Mutations in a nanobody designed against a Desulfurococcaceae DUF1805 domain-containing protein

The nanobody covered a patch of its target, a DUF1805 domain-containing protein from Desulfurococcaceae, where a β-strand lay beside two helical stretches. This surface combined aliphatic side chains, several charged residues and backbone groups available for hydrogen bonding. All structures and binding outcomes described here were computed, and none was measured.

Target sequence: MESSELVRVKKIVVGGKTLTGIEVSLPNSPPAVILIGEKGFAMCGLLDIQAAERLGVAAVKVSGVRSVEDMLGKEISDATVKAREQGLLKGVKLVEVVDKL

Starting nanobody sequence: EVQLVESGGGLVQPGGSLRLSCAASGFTISDYYMSWVRQAPGKGLEWIGEILTNGVTIYNPSLKSLVTISRDNSKNTLYLQMNSLRAEDTATYYCTANSEIYIYNPEGAEYWGQGTTVTVSS

Co-folded model of the target and the binder:
């Protein structure tokens, strides 16, 4: 565990914007995966979207992901009110709306 | 040394189909984010799409119904299948490689092939 990268930071360029992907290796689990944009973020299934809703932030969940690449290729499974107002809708493949984060 | 060599261009009729190839050497293509970009005569670069290291494909929405990106890792080769070609698809087509993900960004590539020219004309 210690001898390998526990935290991987990935740069994603979308048009003229840069987003940051973060993967955190966890024992006996897929990594925790977060994709951070200017206005909001996408979370893996391990994070608490209800907490994000209570904070009033733009957040979406993409479940069943093992990497940032995997997250980009899968559908949004849940979204806060703020995220939906920005056009980040349940059922849409994340990569198709990633510029709205 | 990293090299990308495109092939398969040429003259094609409107409505036709064409598959372009990009042979890569000096690296394993499945370790890189591979893209296709084109430049029509007198125009700027246009991003066509990208295949991520895990095989996920991403396309320019205006071209999504017309193109398919694939790769054959055993041949270290990237492909662009184009269908229902129109005169406006006349361009030089470039294969690119990056160590980072570049979506809707035709100019950010680390490695470029020399391009292959497609002419769509009667």
């Amino acid at each position: 565990m210690e001898s390998s990268e526990l935290v991987r930071v990935k740069k994603i360029v979308v048009g003229g914007k840069t987003l940051t992907g973060i993967e955190v290796s966890l024992p006996n689990s897929p990594p925790a995966v977060i994709l951070i944009g200017e206005k909001g973020f996408a979370m893996c299934g391990l994070l608490d979207i209800q907490a994000a809703e209570r904070l009033g932030v733009a957040a979406v969940k993409v479940s069943g992901v093992r990497s940032v690449e995997d997250m980009l290729g899968k559908e949004i499974s849940d979204a806060t009110v703020k995220a939906r107002e920005q056009g980040l809708l349940k059922g849409v493949k994340l990569v198709e709306v990633v510029d709205k984060l | 040394e990293v090299q990308l060599v495109e092939s398969g261009g040429g003259l094609v009729q409107p409505g036709g189909s064409l598959r372009l190839s990009c042979a890569a050497s000096g690296f394993t293509i499945s370790d890189y984010y591979m893209s296709w970009v084109r430049q029509a005569p007198g125009k700027g670069l246009e991003w066509i799409g990208e295949i991520l290291t895990n095989g996920v494909t991403i396309y320019n929405p205006s071209l999504k119904s017309l193109v398919t990106i694939s790769r054959d890792n055993s041949k270290n080769t990237l492909y662009l299948q184009m269908n229902s070609l129109r005169a406006e698809d006349t361009a030089t087509y470039y294969c690119t490689a990056n160590s980072e993900i570049y979506i809707y960004n035709p100019e950010g590539a680390e490695y470029w092939g020399q391009g292959t020219t497609v002419t769509v004309s009667s």

Residues were numbered sequentially along each chain, without an antibody numbering scheme. In the starting model, CDR3 ran along the target strand, with binder I101 and I103 making backbone hydrogen bonds to target V13, and I103 also to G15. Binder Y33, L52 and N54 gathered around target E69, while framework K64 formed a salt bridge with target E96. Each round mutated the parent sequence, meaning the best design so far, and mutations were carried forward only if predicted affinity increased.

Round 1 introduced L52V/T53V into CDR2, and predicted affinity decreased sharply. Binder L52 had rested against target E69, which T53 only grazed, but the mutant could not be placed reliably on the target. A shorter side chain at 52 may have fallen short of E69, although the loss of the hydroxyl at 53 could also have mattered.

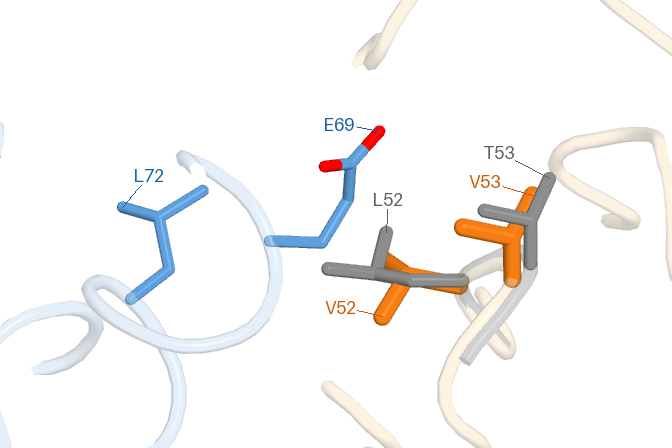
L52V/T53V near target E69 and L72, with old side chains in gray, new ones in orange and target residues in blue. Here and below, any dashes link polar atoms that lie close in one sampled model; the description keeps to bonds found in a majority of the models.

With V56Y/I58Y in round 2, the modelled interaction became much weaker. These CDR2 residues had lain against target G73 and V95, respectively, and no dependable binding arrangement emerged once both were tyrosine. Two large rings probably did not fit where compact aliphatic groups had sat.

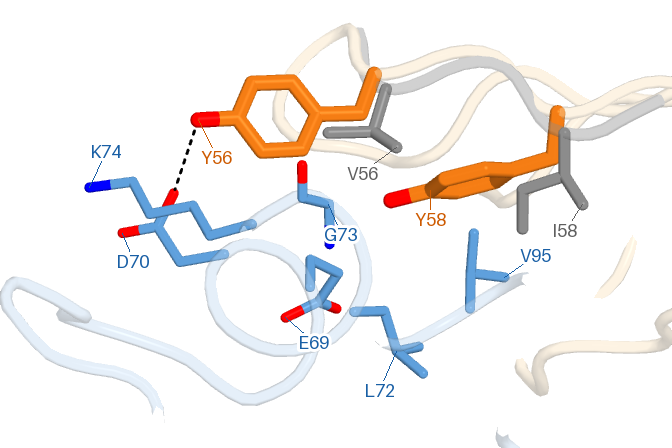
V56Y/I58Y with target E69, D70, L72, G73, K74 and V95.

Round 3 combined I58V in CDR2 with Y102I in CDR3, and predicted affinity increased. Both smaller side chains kept their partners, target V95 for position 58 and target V13 for position 102. Elsewhere, binder N54 gained a hydrogen bond to the backbone of target E69, and binder N105 settled against target G15. Less bulk against the two valines may have let the loops seat better, though neither mutation could be credited alone. I58V/Y102I became the parent sequence.

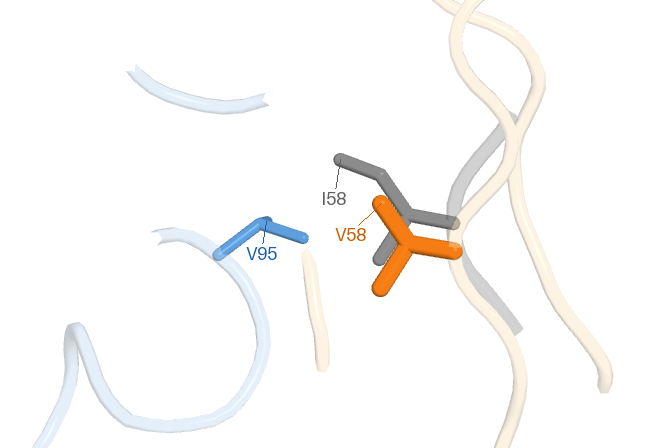
I58V beside target V95.

In round 4, the CDR1 mutation Y33L gave a far lower predicted affinity. The tyrosine had both lain against target E69 and hydrogen-bonded to it, whereas the leucine variant had no trustworthy placement. Leucine offers neither a flat ring nor a donor for a carboxylate, which suggested that hydrophobicity alone was insufficient here.

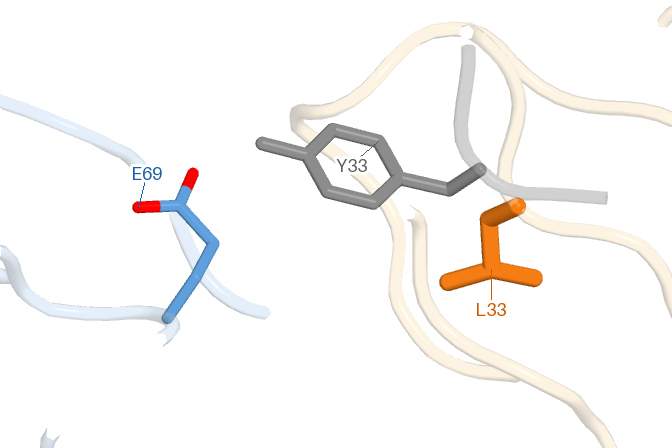
Y33L beside target E69.

T53S/T57I, in round 5, made the modelled interaction much weaker. Both CDR2 positions were peripheral: S53 brushed target E69 as threonine had, and I57 gave up a faint contact with target K93. These small differences did not explain so large a decline.

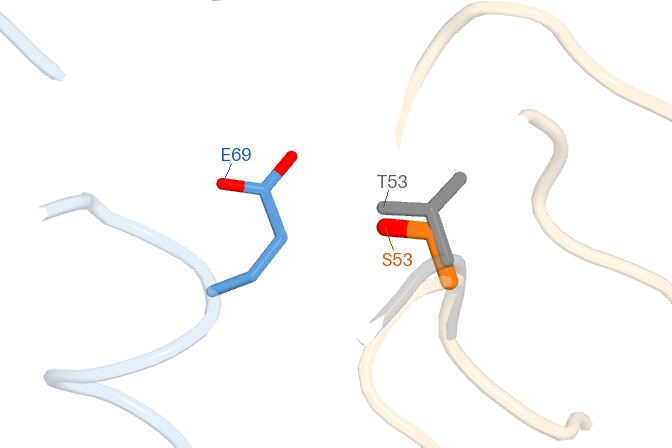
T53S beside target E69.

Round 6 paired T53L in CDR2 with I103P in CDR3, and predicted affinity decreased greatly. Binder T53 had contributed little contact, but I103 had leaned on target V14 and formed backbone hydrogen bonds with V13 and G15. The mutant's position on the target was uncertain. Proline lacks an amide hydrogen and restricts the backbone, so it plausibly broke the strand pairing, although T53L may have shared responsibility.

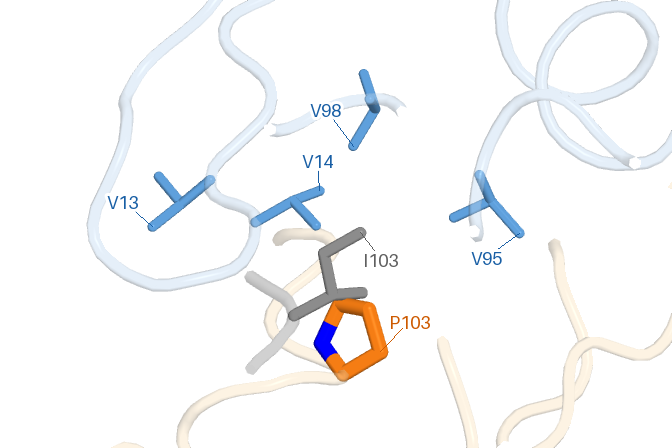
I103P with target V13, V14, V95 and V98.

Round 7 tested A109L in CDR3, and predicted affinity was higher. Neither alanine nor leucine made a lasting contact with the target, but binder E100 gained a salt bridge with target K11. The benefit was presumably indirect, perhaps through a change in how the loop was held. A109L joined the parent sequence.

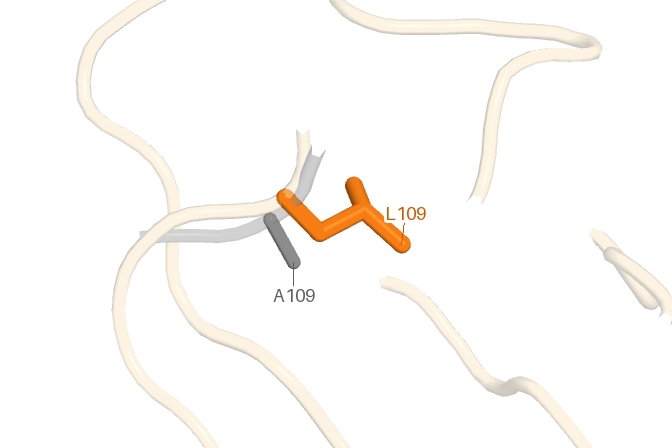
A109L, with no target residue near enough to be drawn.

After Y33F/I102F in round 8, the modelled interaction was far weaker. Binder F33 still lay against target E69 but could no longer hydrogen-bond to it, while F102 remained on target V13. Together with round 4, this pointed to the tyrosine hydroxyl as important, although the added bulk at 102 could also have been costly.

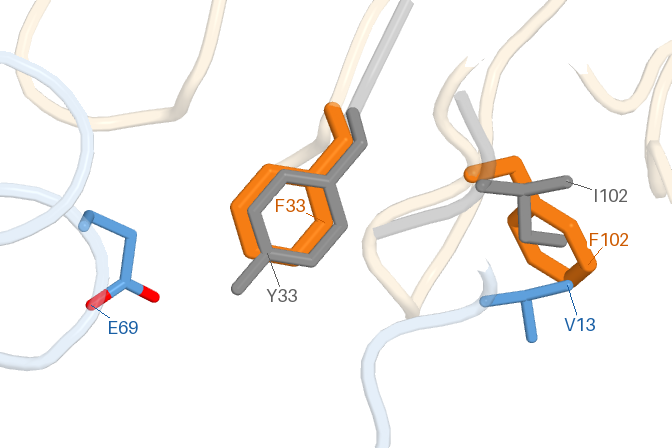
Y33F/I102F with target V13 and E69.

Round 9 placed V56P in CDR2, and predicted affinity decreased steeply. Valine had sat against target G73, whereas proline only skimmed target E69 and D70. Binder I101 gained contact with target E69 and L72, but binder N54 and Y104 lost their packing against target E69 and V14, respectively. The constrained proline backbone may have distorted CDR2.

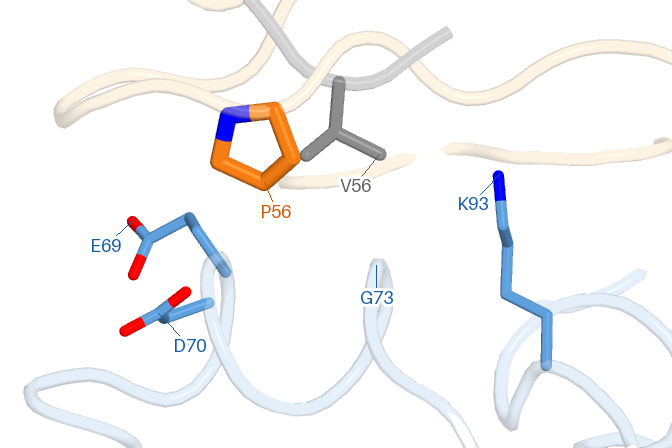
V56P with target E69, D70, G73 and K93.

For L52Y/I102L in round 10, predicted affinity was much lower. Binder Y52 reached target L72 as well as E69, and L102 stayed on target V13. Binder N54 exchanged its packing against target E69 for a hydrogen bond to D70, and binder V56 moved from target G73 to E69. Binder P61 met target E96, while binder Y104 left target V14. These mixed gains and losses did not reveal which mutation was responsible.

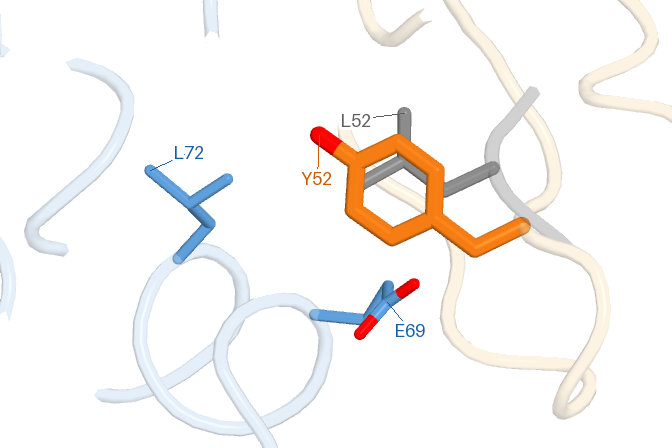
L52Y with target E69 and L72.

Round 11 introduced I102Y/N105S into CDR3, and the modelled interaction got much weaker. Binder N105 had contacted target V13 and G15 and hydrogen-bonded to the G15 backbone, but serine kept no stable contact. The nanobody shifted, leaving Y102 just grazing target V9 and breaking the contacts of binder E100 and Y104 with target K11 (the salt bridge) and V14. Because Y102 had been compatible with the starting arrangement, the short reach of serine seemed the likelier cause, though it was not tested alone.

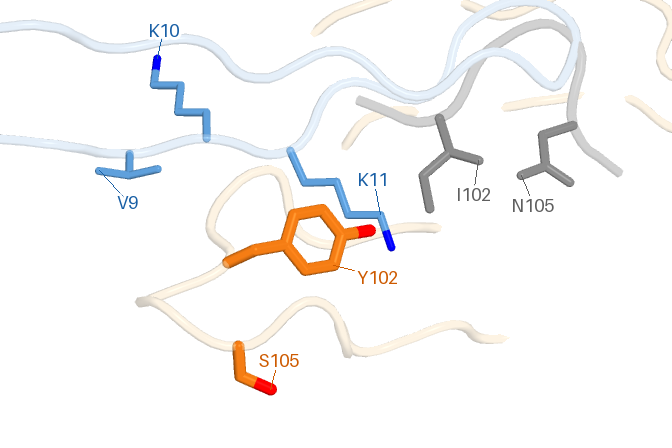
I102Y/N105S with target V9, K10 and K11, the old binder superimposed on the new pose.

T57D, in round 12, left predicted affinity essentially unchanged. A marginal contact between this CDR2 residue and target K93 became a backbone hydrogen bond. A bond at the rim of an interface competes with water, which may explain the lack of benefit. The parent sequence kept T57.

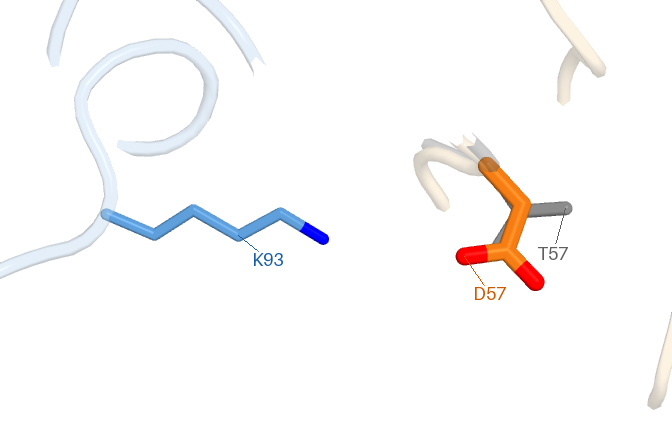
T57D beside target K93.

Round 13 made the CDR2 mutation L52F, and the modelled interaction got stronger. Phenylalanine retained the contact with target E69 and extended to the hydrophobic L72. Binder I101 also came against both residues, and binder N54 hydrogen-bonded to target D70, although binder V56 and Y104 eased away from target G73 and V14. The ring probably filled this space better than leucine. Tyrosine had reached the same residues in round 10, implying that its hydroxyl or the accompanying I102L had been the liability. L52F entered the parent sequence.

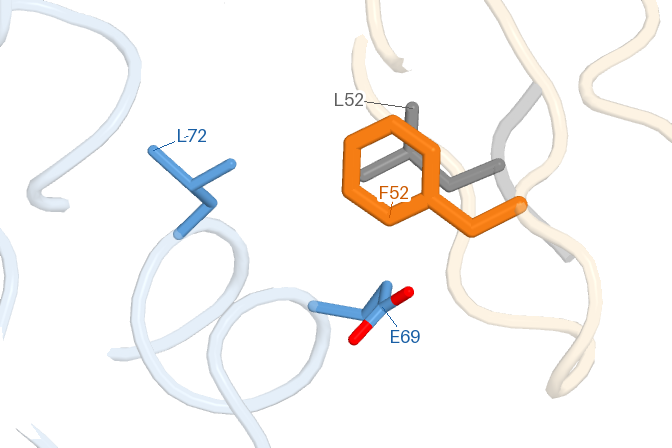
L52F with target E69 and L72.

With V56H in round 14, predicted affinity was lower. This CDR2 valine now made only light contact with target E69, D70 and G73. Histidine pressed against G73 and hydrogen-bonded to D70, but binder N54 lost its own bond to D70. One hydrogen bond thus appeared to replace another, possibly at the cost of accommodating a larger polar group.

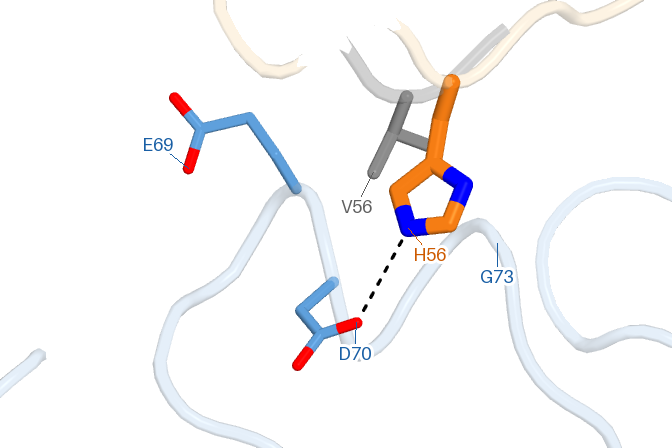
V56H with target E69, D70 and G73.

In round 15, E100Y/I102K in CDR3 produced a large decrease in predicted affinity. Binder Y100 lay against target K11 and V13 but could not preserve the salt bridge, and K102 put a positively charged side chain on the nonpolar V13. Binder Y104 regained target V14, while binder N105 lost target V13. Both mutations made the loop more positive near a target lysine, which was probably unfavorable.

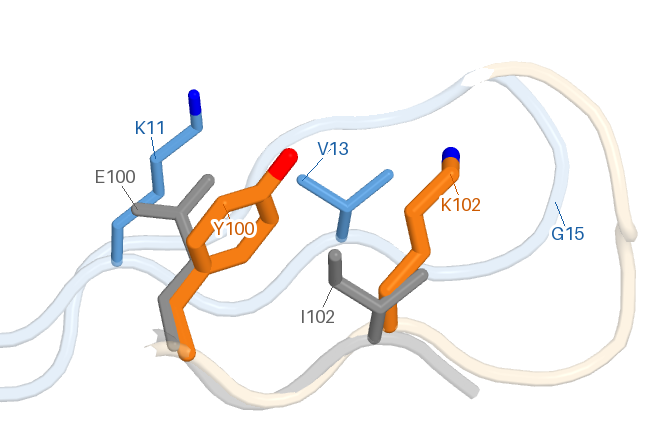
E100Y/I102K with target K11, V13 and G15.

Round 16 tested I101P in CDR3, and the modelled interaction became far weaker. Proline kept the contact with target I12 and a backbone hydrogen bond with V13, but no longer reached target E69 or L72. Binder N54 also lost its bond to target D70. The isoleucine side chain had apparently been valuable as a bridge between the target's strand and helix.

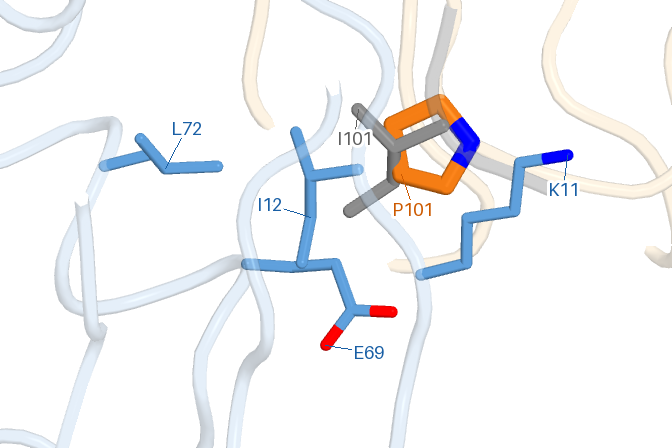
I101P with target K11, I12, E69 and L72.

The best design came from round 13 and carried L52F/I58V/Y102I/A109L. Its predicted affinity was far higher than that of the starting nanobody, and its interface was modelled with confidence.

Final nanobody sequence: EVQLVESGGGLVQPGGSLRLSCAASGFTISDYYMSWVRQAPGKGLEWIGEIFTNGVTVYNPSLKSLVTISRDNSKNTLYLQMNSLRAEDTATYYCTANSEIIIYNPEGLEYWGQGTTVTVSS

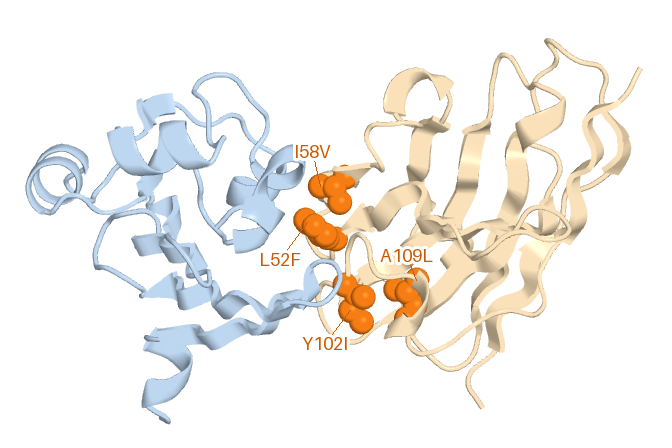
The final complex, with the target in pale blue, the binder in pale orange and side chains that differ from the start as orange spheres.

Along the target strand, the predictions favored a CDR3 that paired through its backbone, with isoleucines at binder positions 101 to 103 covering target I12, V13 and V14. Polar residues flanked this run: an acidic E100 facing target K11, Y104 bonding to the backbone of target V95, and N105 reaching that of target G15. Around target E69, they favored a hydrogen-bonding tyrosine at binder position 33, a nonpolar ring at 52 that extended to target L72, and an asparagine at 54 for target D70. Compact valines suited binder positions 56 and 58, binder K64 complemented target E96, and leucine at 109 helped without steady target contact. The predictions argued against proline at 56 or 101, histidine at 56 and leucine at 33. On the less direct evidence of paired mutations, they also disfavored proline at 103, tyrosines at 56 and 58, replacement of T53, shortening of N105 and a more positive CDR3.